# Side-chain replacements in a nanobody against a YozE family protein

The target, a YozE family protein from Paraburkholderia: MSVNMVISFQTWIRTQTERDDPVGRLARDVSVDDRAPEGIWKANWLDYLMLRNASLVAMAAFEEAWREYRVLFLDKYR

The starting nanobody: QVQLQESGGGLVQPGGSLTLSCAASGYTSSLYESGWFRQAPGKENEGVAAINLRTGSTTYADSVKGRFTISRDNAKDTVYLRMNSLKPEDTAIYYCASLRKASIGDLLEVYWGQGTQVTVSS

Here is the predicted structure of the unmutated complex.
Amino acid sequence: MSVNMVISFQTWIRTQTERDDPVGRLARDVSVDDRAPEGIWKANWLDYLMLRNASLVAMAAFEEAWREYRVLFLDKYR
Amino acid sequence: QVQLQESGGGLVQPGGSLTLSCAASGYTSSLYESGWFRQAPGKENEGVAAINLRTGSTTYADSVKGRFTISRDNAKDTVYLRMNSLKPEDTAIYYCASLRKASIGDLLEVYWGQGTQVTVSS
């Protein structure tokens, strides 16, 4: 049994708004939306992005951002 | 402190079914979401399914939609994963996770179980 103290993806992505890349653009778009998902579940974010009709570029940025988030905060079973 | 105990894993043939359980004990009243991750050797952790313990709202990874169902019994502090139409690709250690908002800032307390093995093979 273990416990991890982590930030949510929403909290993490809001720290990425200064990036000069597609992840930074995603971060800026998400930071102004009160409906952004909370928690640690990728599927909630995929549902949210589908509801917003996210572009292929935005979806690719999300996949990259999620991979960074998972490595930083969710790969704690090692 | 919260303790999570998974059970229900085992060996099953392709097309078979299993139901996993995750029993929570300790200070469980402020847990707001629970779900399952899985990891196969050499693969990344994958979030499989989650349920909001307050509303009952559920979400699923695309790889399991239509085959897996997550549910809760709040009276027993237990979450279930019913897995139907199992495939060899579902073989993994399945871990239960439960979330509480920490008192400090935007942090989450994520409690993890020890894992239960699911093996799907002929």
């Amino acid at each position: 049994m273990s416990v991890n103290m982590v930030i949510s993806f929403q909290t993490w992505i809001r720290t990425q708004t200064e990036r000069d890349d597609p992840v930074g653009r995603l971060a800026r778009d998400v930071s102004v939306d009160d409906r952004a998902p909370e928690g640690i579940w990728k599927a909630n974010w995929l549902d949210y992005l589908m509801l917003r009709n996210a572009s292929l570029v935005a979806m690719a940025a999300f996949e990259e951002a999620w991979r960074e988030y998972r490595v930083l905060f969710l790969d704690k079973y090692r | 402190q919260v303790q999570l105990q998974e059970s229900g894993g085992g060996l099953v043939q392709p097309g078979g079914s299993l139901t996993l359980s995750c029993a929570a004990s300790g200070y469980t009243s402020s847990l707001y979401e629970s779900g399952w991750f899985r990891q196969a050797p050499g693969k990344e952790n994958e979030g499989v399914a989650a349920i909001n313990l307050r509303t009952g709202s559920t979400t699923y990874a695309d790889s399991v939609k239509g085959r897996f169902t997550i549910s809760r019994d709040n009276a027993k502090d237990t979450v279930y994963l019913r897995m139907n139409s199992l495939k060899p690709e579902d073989t993994a250690i399945y871990y239960c996770a439960s979330l509480r908002k920490a008192s400090i800032g935007d942090l989450l307390e994520v409690y993890w179980g020890q894992g239960t093995q699911v093996t799907v093979s002929s």

Residues are numbered sequentially along each chain, not by an antibody scheme. The nanobody's CDR3 pairs backbone to backbone with the target's N-terminal strand at Ser2, Asn4 and Val6. Other binder side chains gather around the target's loop residues Ile40 and Trp41, while CDR2 reaches the helix carrying target Ala43 and Asn44. In the framework, binder Glu44 forms a salt bridge with target Arg70.

All structures and binding effects here are computed from modelled complexes, not measured. Each step makes one replacement in the reference, the best design up to that point.

## Step 1: histidine in place of Val110

Binder Val110, in CDR3, packs against target Ile40 and shares a backbone hydrogen bond with target Asn4. Is histidine expected to be affinity-enhancing or affinity-reducing?

Result: Expected to be strongly reducing. Valine stays.

No reliable binding arrangement emerges, so there are no new contacts to inspect. A rigid, polar ring is probably a poor match for the nonpolar surface around Ile40.

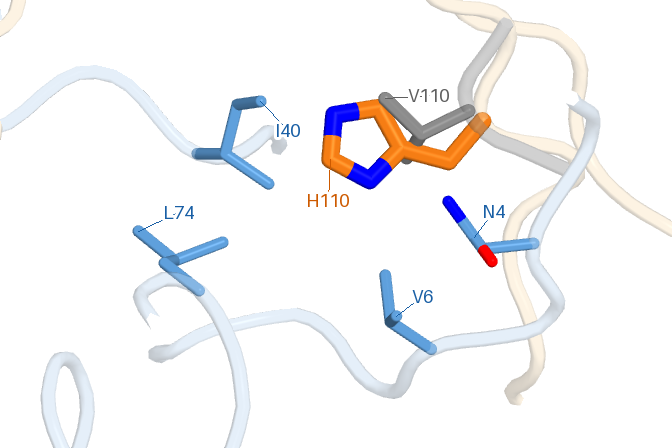
Histidine in place of Val110 near target Asn4, Val6, Ile40 and Leu74, with the old side chain gray, the new one orange and target residues blue. In every panel, a dashed line is a polar contact in that particular model; the discussion ignores those that don't recur across predictions.

## Step 2: glycine in place of Tyr111

Binder Tyr111, also in CDR3, rests on target Val3. Is glycine predicted to be deleterious to binding?

Result: No, it is predicted to be neutral. The reference keeps tyrosine.

Glycine only grazes target Ser2 and Val3, but binder Glu109 now packs against Val3. Either the ring contributes little or this neighbor makes up for its loss.

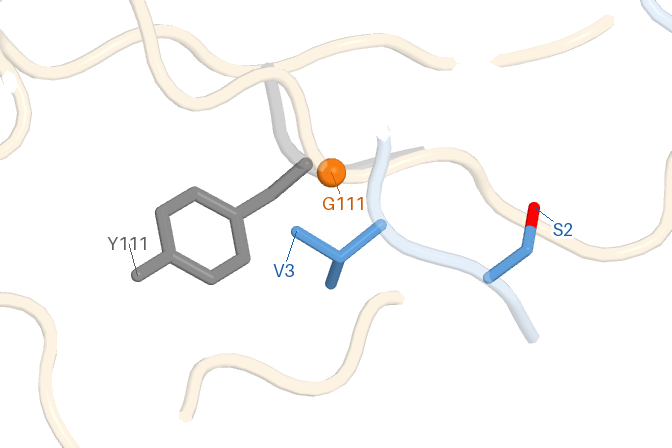
Glycine in place of Tyr111, with target Ser2 and Val3.

## Step 3: tyrosine in place of Val110

Binder Val110 still pairs with target Asn4 and touches Ile40. Is tyrosine modelled as harmful or helpful to the complex?

Result: Very harmful in the model. Valine remains.

As with histidine, the binder cannot be placed with confidence. Tyrosine has ample nonpolar surface, which suggests that a ring's bulk and shape may also be a problem here.

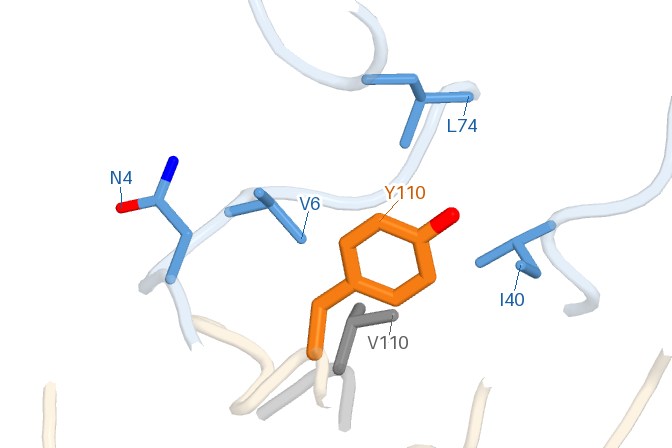
Tyrosine in place of Val110, with target Asn4, Val6, Ile40 and Leu74.

## Step 4: asparagine in place of Asp106

Binder Asp106, in CDR3, lies against the target's helical Thr11. Should asparagine raise or lower predicted affinity?

Result: It is expected to do neither, and is not adopted.

Asparagine keeps the Thr11 contact. It preserves aspartate's shape while removing the charge, so that charge seems to matter little.

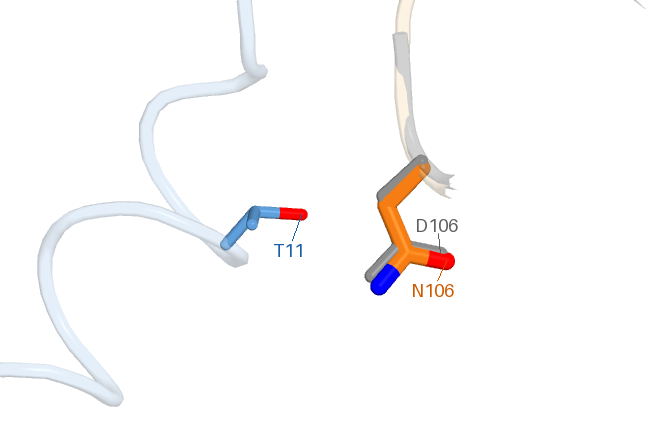
Asparagine in place of Asp106, with target Thr11.

## Step 5: phenylalanine in place of Leu99

Binder Leu99, early in CDR3, packs against target Ile40. Is phenylalanine expected to be deleterious to binding?

Result: Yes, it is predicted to be deleterious. Leucine stays.

The ring lies against target Gly39 and Trp41 and gives up Ile40. Leucine's branched tip probably fits against Ile40 in a way that a flat ring cannot.

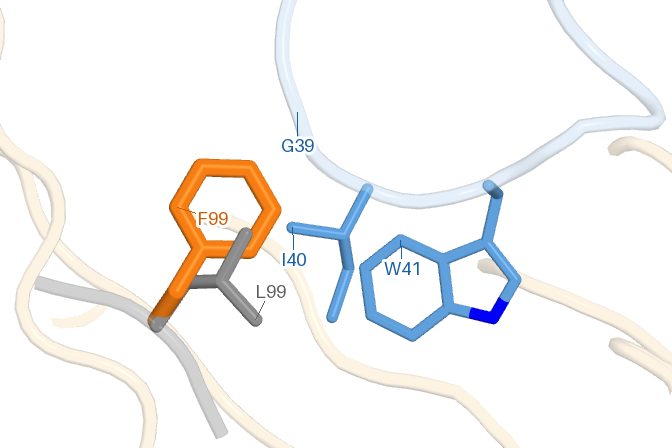
Phenylalanine in place of Leu99, with target Gly39, Ile40 and Trp41.

## Step 6: arginine in place of Leu107

Binder Leu107, in CDR3, leans on Met5 of the target strand. Is arginine predicted to harm or help the complex?

Result: Neither; the prediction is roughly neutral. Leucine is kept.

Arginine also packs against Met5. Its hydrocarbon stem may stand in for leucine while its charged end stays in water.

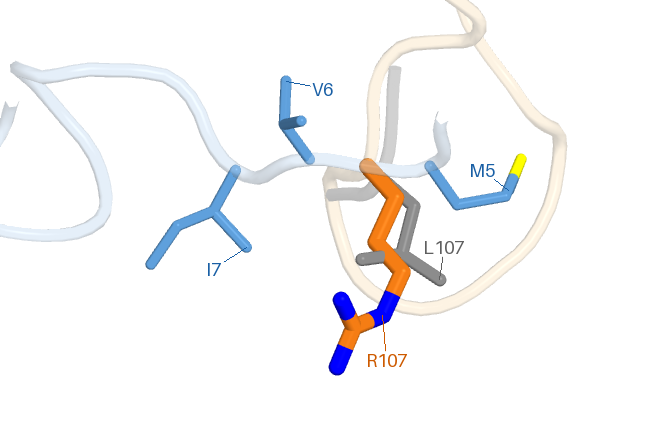
Arginine in place of Leu107, with target Met5, Val6 and Ile7.

## Step 7: leucine in place of Val110

Binder Val110 meets target Asn4 through its backbone and Ile40 through its side chain. Is leucine expected to be affinity-enhancing or affinity-reducing?

Result: Expected to be enhancing. This design becomes the reference.

Leucine keeps both contacts and also reaches target Val6. Binder Leu108 now packs against Val6 too, while binder Gln3 loses touch with target Met1. One extra carbon likely fills the nonpolar space between Val6 and Ile40 without the rigidity of a ring.

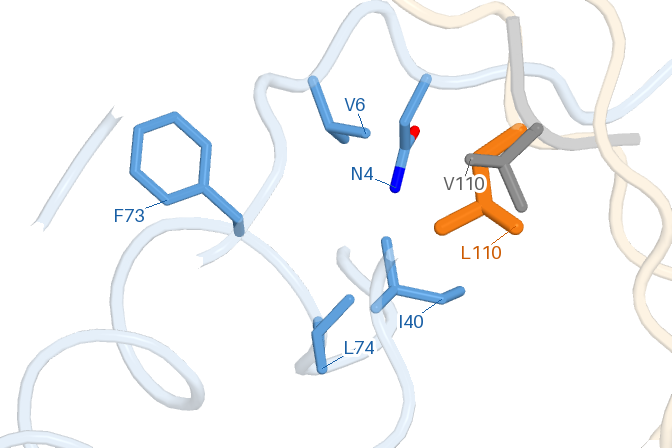
Leucine in place of Val110, with target Asn4, Val6, Ile40, Phe73 and Leu74.

## Step 8: tyrosine in place of Leu108

Binder Leu108, in CDR3, shares a backbone hydrogen bond with target Val6 and packs against Val6 and Ser8. Is tyrosine deleterious to computed binding?

Result: No, it is computed to be neutral. Leucine remains.

The backbone bond survives, and tyrosine trades the packing for a hydrogen bond to target Glu38. The gain and the loss may roughly cancel.

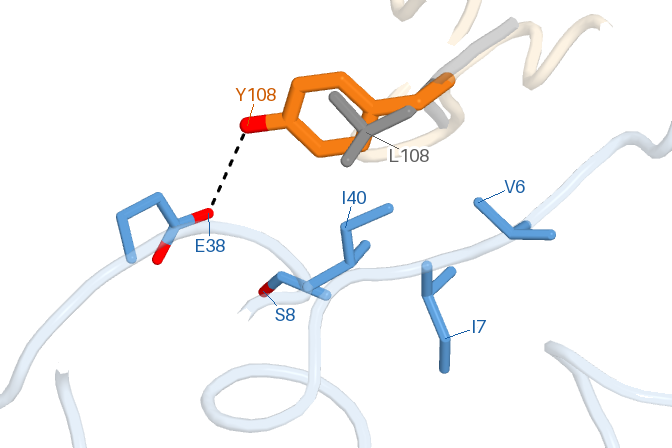
Tyrosine in place of Leu108, with target Val6, Ile7, Ser8, Glu38 and Ile40.

## Step 9: tyrosine in place of Thr59

Binder Thr59, in CDR2, touches target Ala43 and Asn44 and hydrogen-bonds to the latter. Is tyrosine expected to be harmful or helpful to the complex?

Result: Neither; it is modelled as roughly neutral. Threonine stays.

Tyrosine rests on Asn44, losing the hydrogen bond and the Ala43 contact. Its broader surface may compensate, or threonine's bond may be worth little alone.

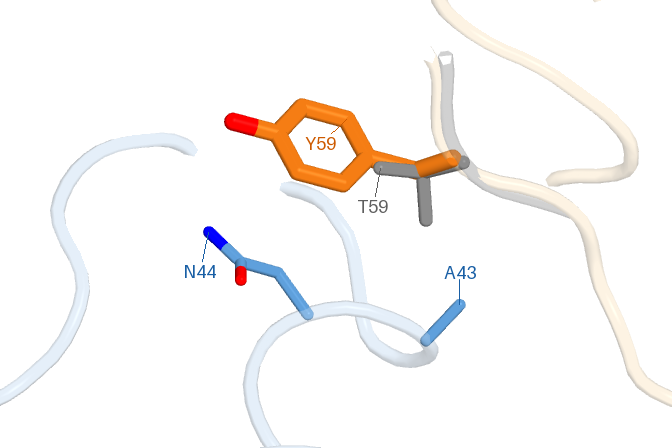
Tyrosine in place of Thr59, with target Ala43 and Asn44.

## Step 10: methionine in place of Ala50

Binder Ala50, in CDR2, sets its methyl group against target Trp41. Is methionine expected to enhance or reduce affinity?

Result: It is expected to enhance affinity, and joins Leu110 in the reference.

The partner is still Trp41. A long, flexible, sulfur-containing side chain can plausibly cover more of the indole ring than a methyl group does.

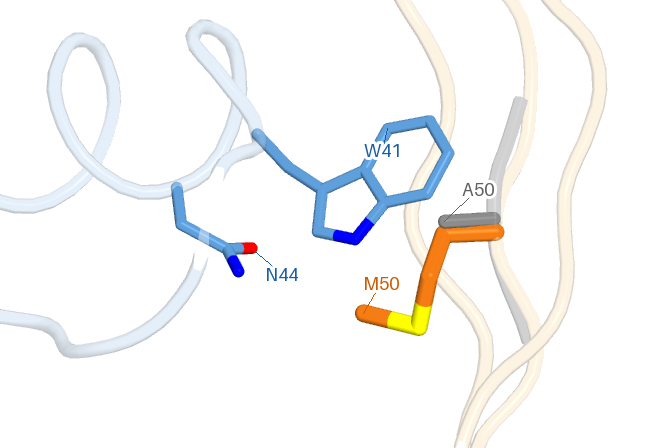
Methionine in place of Ala50, with target Trp41 and Asn44.

## Step 11: isoleucine in place of Leu108

Binder Leu108 pairs with the backbone of target Val6 and lies against Val6 and Ser8. Is its isomer predicted to be deleterious to binding?

Result: Yes, deleterious in the prediction. Leucine is retained.

Isoleucine keeps these contacts, and binder Trp112 gains one with target Lys76, so the contacts do not explain the decline. Branching next to the backbone, which both leucine and tyrosine lack, may fit awkwardly here.

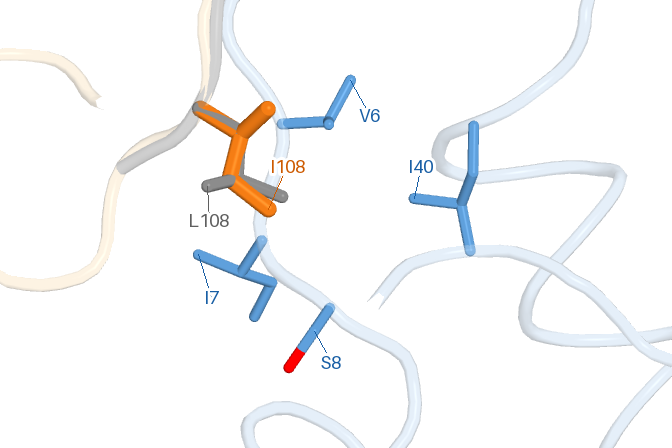
Isoleucine in place of Leu108, with target Val6, Ile7, Ser8 and Ile40.

## Step 12: asparagine in place of Thr59

Binder Thr59 packs against target Ala43 and Asn44, with a hydrogen bond to Asn44. Is asparagine modelled as harmful or helpful to the complex?

Result: Helpful in the model. Asn59 enters the reference alongside Met50 and Leu110.

Asparagine touches Ala43 and hydrogen-bonds to both Asn44 and Asp47 of the target. Its amide can donate and accept at once, which probably lets it bridge these polar residues on neighboring helical turns.

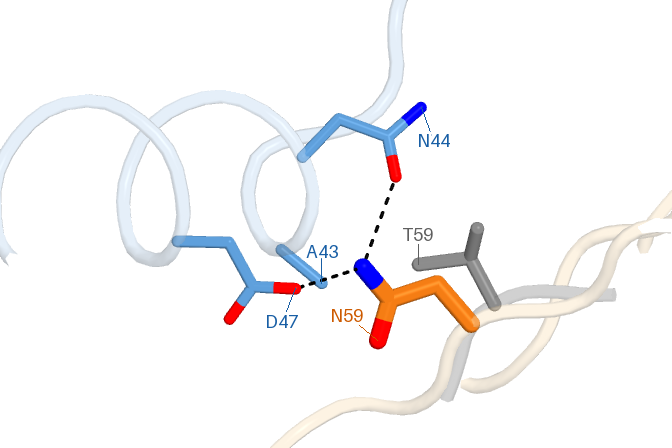
Asparagine in place of Thr59, with target Ala43, Asn44 and Asp47.

## Step 13: histidine in place of Tyr111

Binder Tyr111 lies on target Val3. Is histidine expected to be affinity-enhancing or affinity-reducing?

Result: Expected to be neither. Tyrosine stays.

The smaller ring still packs against Val3. Since glycine is also tolerated, this position appears to ask little of its side chain.

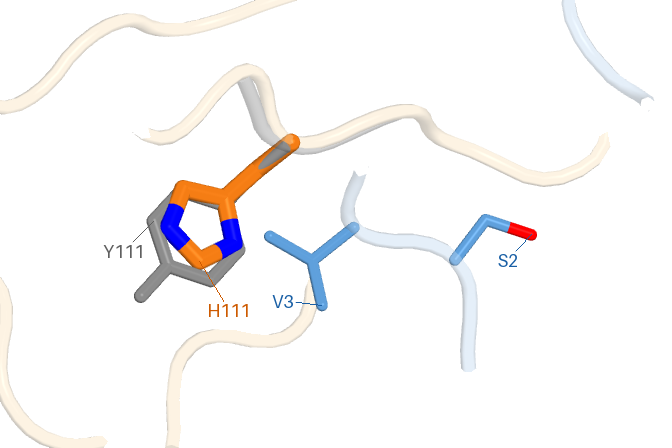
Histidine in place of Tyr111, with target Ser2 and Val3.

## Step 14: histidine in place of Asn59

Binder Asn59 touches target Ala43 and bonds to target Asn44 and Asp47. Is histidine predicted to be deleterious to binding?

Result: Yes, it is predicted to be severely deleterious. Asparagine remains.

Histidine packs against Asn44 and hydrogen-bonds to it, but loses Ala43 and Asp47. Neither threonine nor tyrosine bonds to Asp47 either, so that link likely sets asparagine apart, though it may not account for the whole drop.

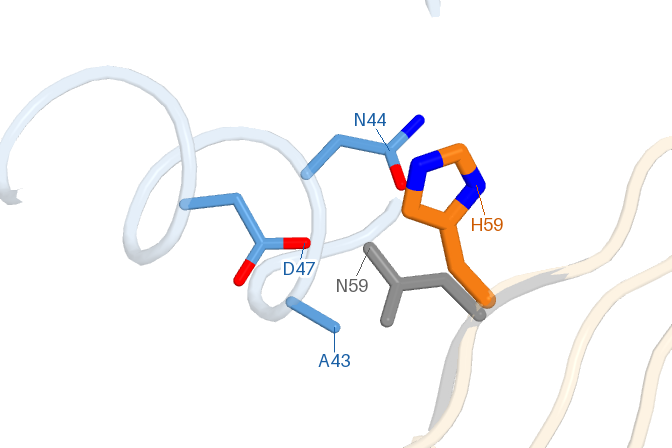
Histidine in place of Asn59, with target Ala43, Asn44 and Asp47.

## Step 15: glutamine in place of Ser34

Binder Ser34, in CDR1, makes only glancing contact with target Trp41. Is glutamine expected to harm or help the complex?

Result: Neither; it is computed to be roughly neutral. Serine is kept.

Despite its length, glutamine also just brushes Trp41. The side chain probably points away from the interface.

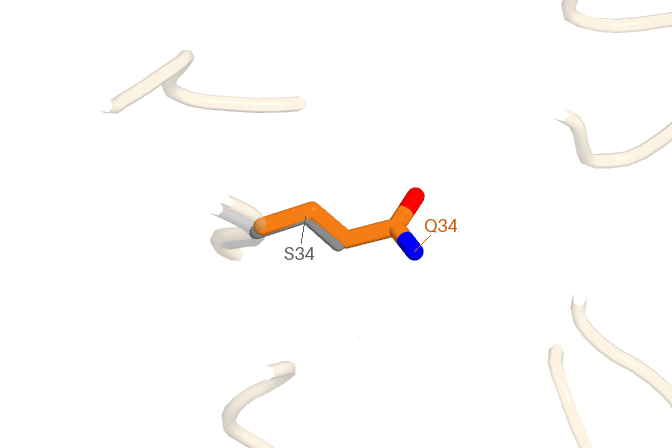
Glutamine in place of Ser34, with no target residue near enough to be drawn.

## Step 16: threonine in place of Leu110

Binder Leu110 packs against target Val6 and Ile40 and pairs with the backbone of Asn4. Should threonine raise or lower predicted affinity?

Result: It is expected to lower affinity greatly. Leucine stays.

Threonine keeps the pairing and adds a hydrogen bond to the Asn4 backbone, but no longer packs against Val6 or Ile40. Elsewhere, binder Leu108 gains contact with target Gly39, while binder Asn45 loses a hydrogen bond to the backbone of target Leu74. A short, polar side chain likely leaves the nonpolar space unfilled, and the added bond does not repay that.

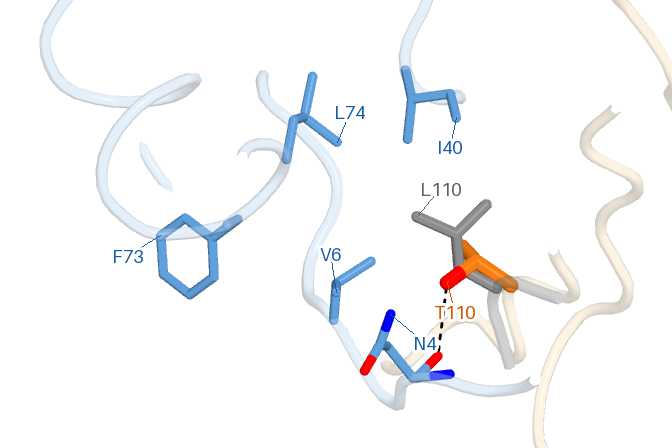
Threonine in place of Leu110, with target Asn4, Val6, Ile40, Phe73 and Leu74.

## Step 17: leucine in place of Gly35

Binder Gly35, in CDR1, lies at the margin of contact with target Trp41. Is leucine deleterious to modelled binding?

Result: Yes, it is modelled as highly deleterious. Glycine remains.

Leucine packs against target Ile40 and Trp41, but its neighbors rearrange. Binder Glu33 swaps its hydrogen bond with Trp41 for one with the Ile40 backbone, and binder Phe37 loses both Trp41 and target Leu74. New contacts from binder Asn59 to Trp41 and binder Leu99 to target Gly39 do not offset this. Glycine probably leaves room that Trp41 needs.

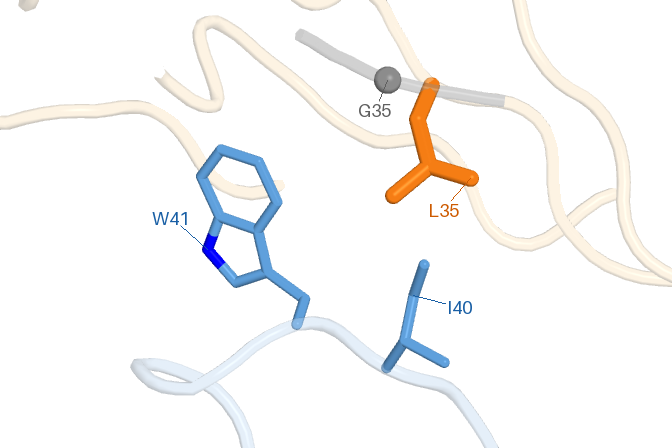
Leucine in place of Gly35, with target Ile40 and Trp41.

## The resulting design

The best design carries Met50, Asn59 and Leu110. It is predicted to bind far better than the starting nanobody, and its interface is modelled with confidence.

Its sequence: QVQLQESGGGLVQPGGSLTLSCAASGYTSSLYESGWFRQAPGKENEGVAMINLRTGSTNYADSVKGRFTISRDNAKDTVYLRMNSLKPEDTAIYYCASLRKASIGDLLELYWGQGTQVTVSS

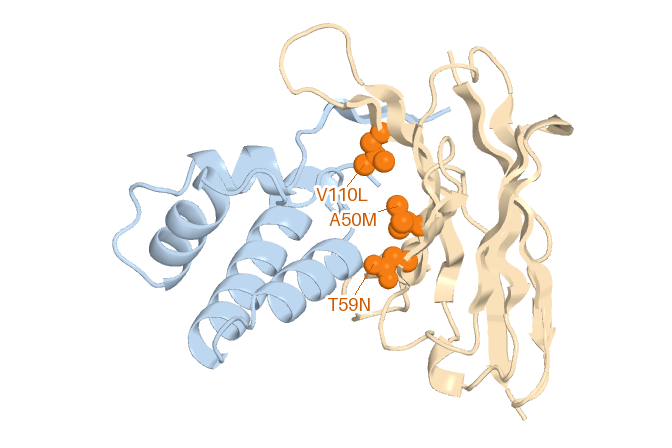
The whole final complex, with the target pale blue, the binder pale orange and the side chains that differ from the start as orange spheres.

## What this target wants from a binder

The predictions favor a CDR3 that pairs with the target's N-terminal strand and sets aliphatic side chains against Val6 and Ile40. Binder position 110 is especially demanding: leucine does better than valine, while histidine, tyrosine and threonine are very costly. Leucine is also preferred to phenylalanine at 99 and to isoleucine at 108, where tyrosine is tolerated.

Around target Trp41, the models favor methionine at binder position 50 and glycine at 35, where added bulk appears to disrupt the contacts of binder Glu33 and Phe37. On the adjoining helix, they favor a compact amide at binder position 59, bridging target Asn44 and Asp47; histidine is a poor substitute.

Binder positions 34, 106, 107 and 111 accept the replacements tried with little predicted effect. At the core, the predictions argue against rings at 99 and 110, polar groups at 110, and new contacts that displace established ones.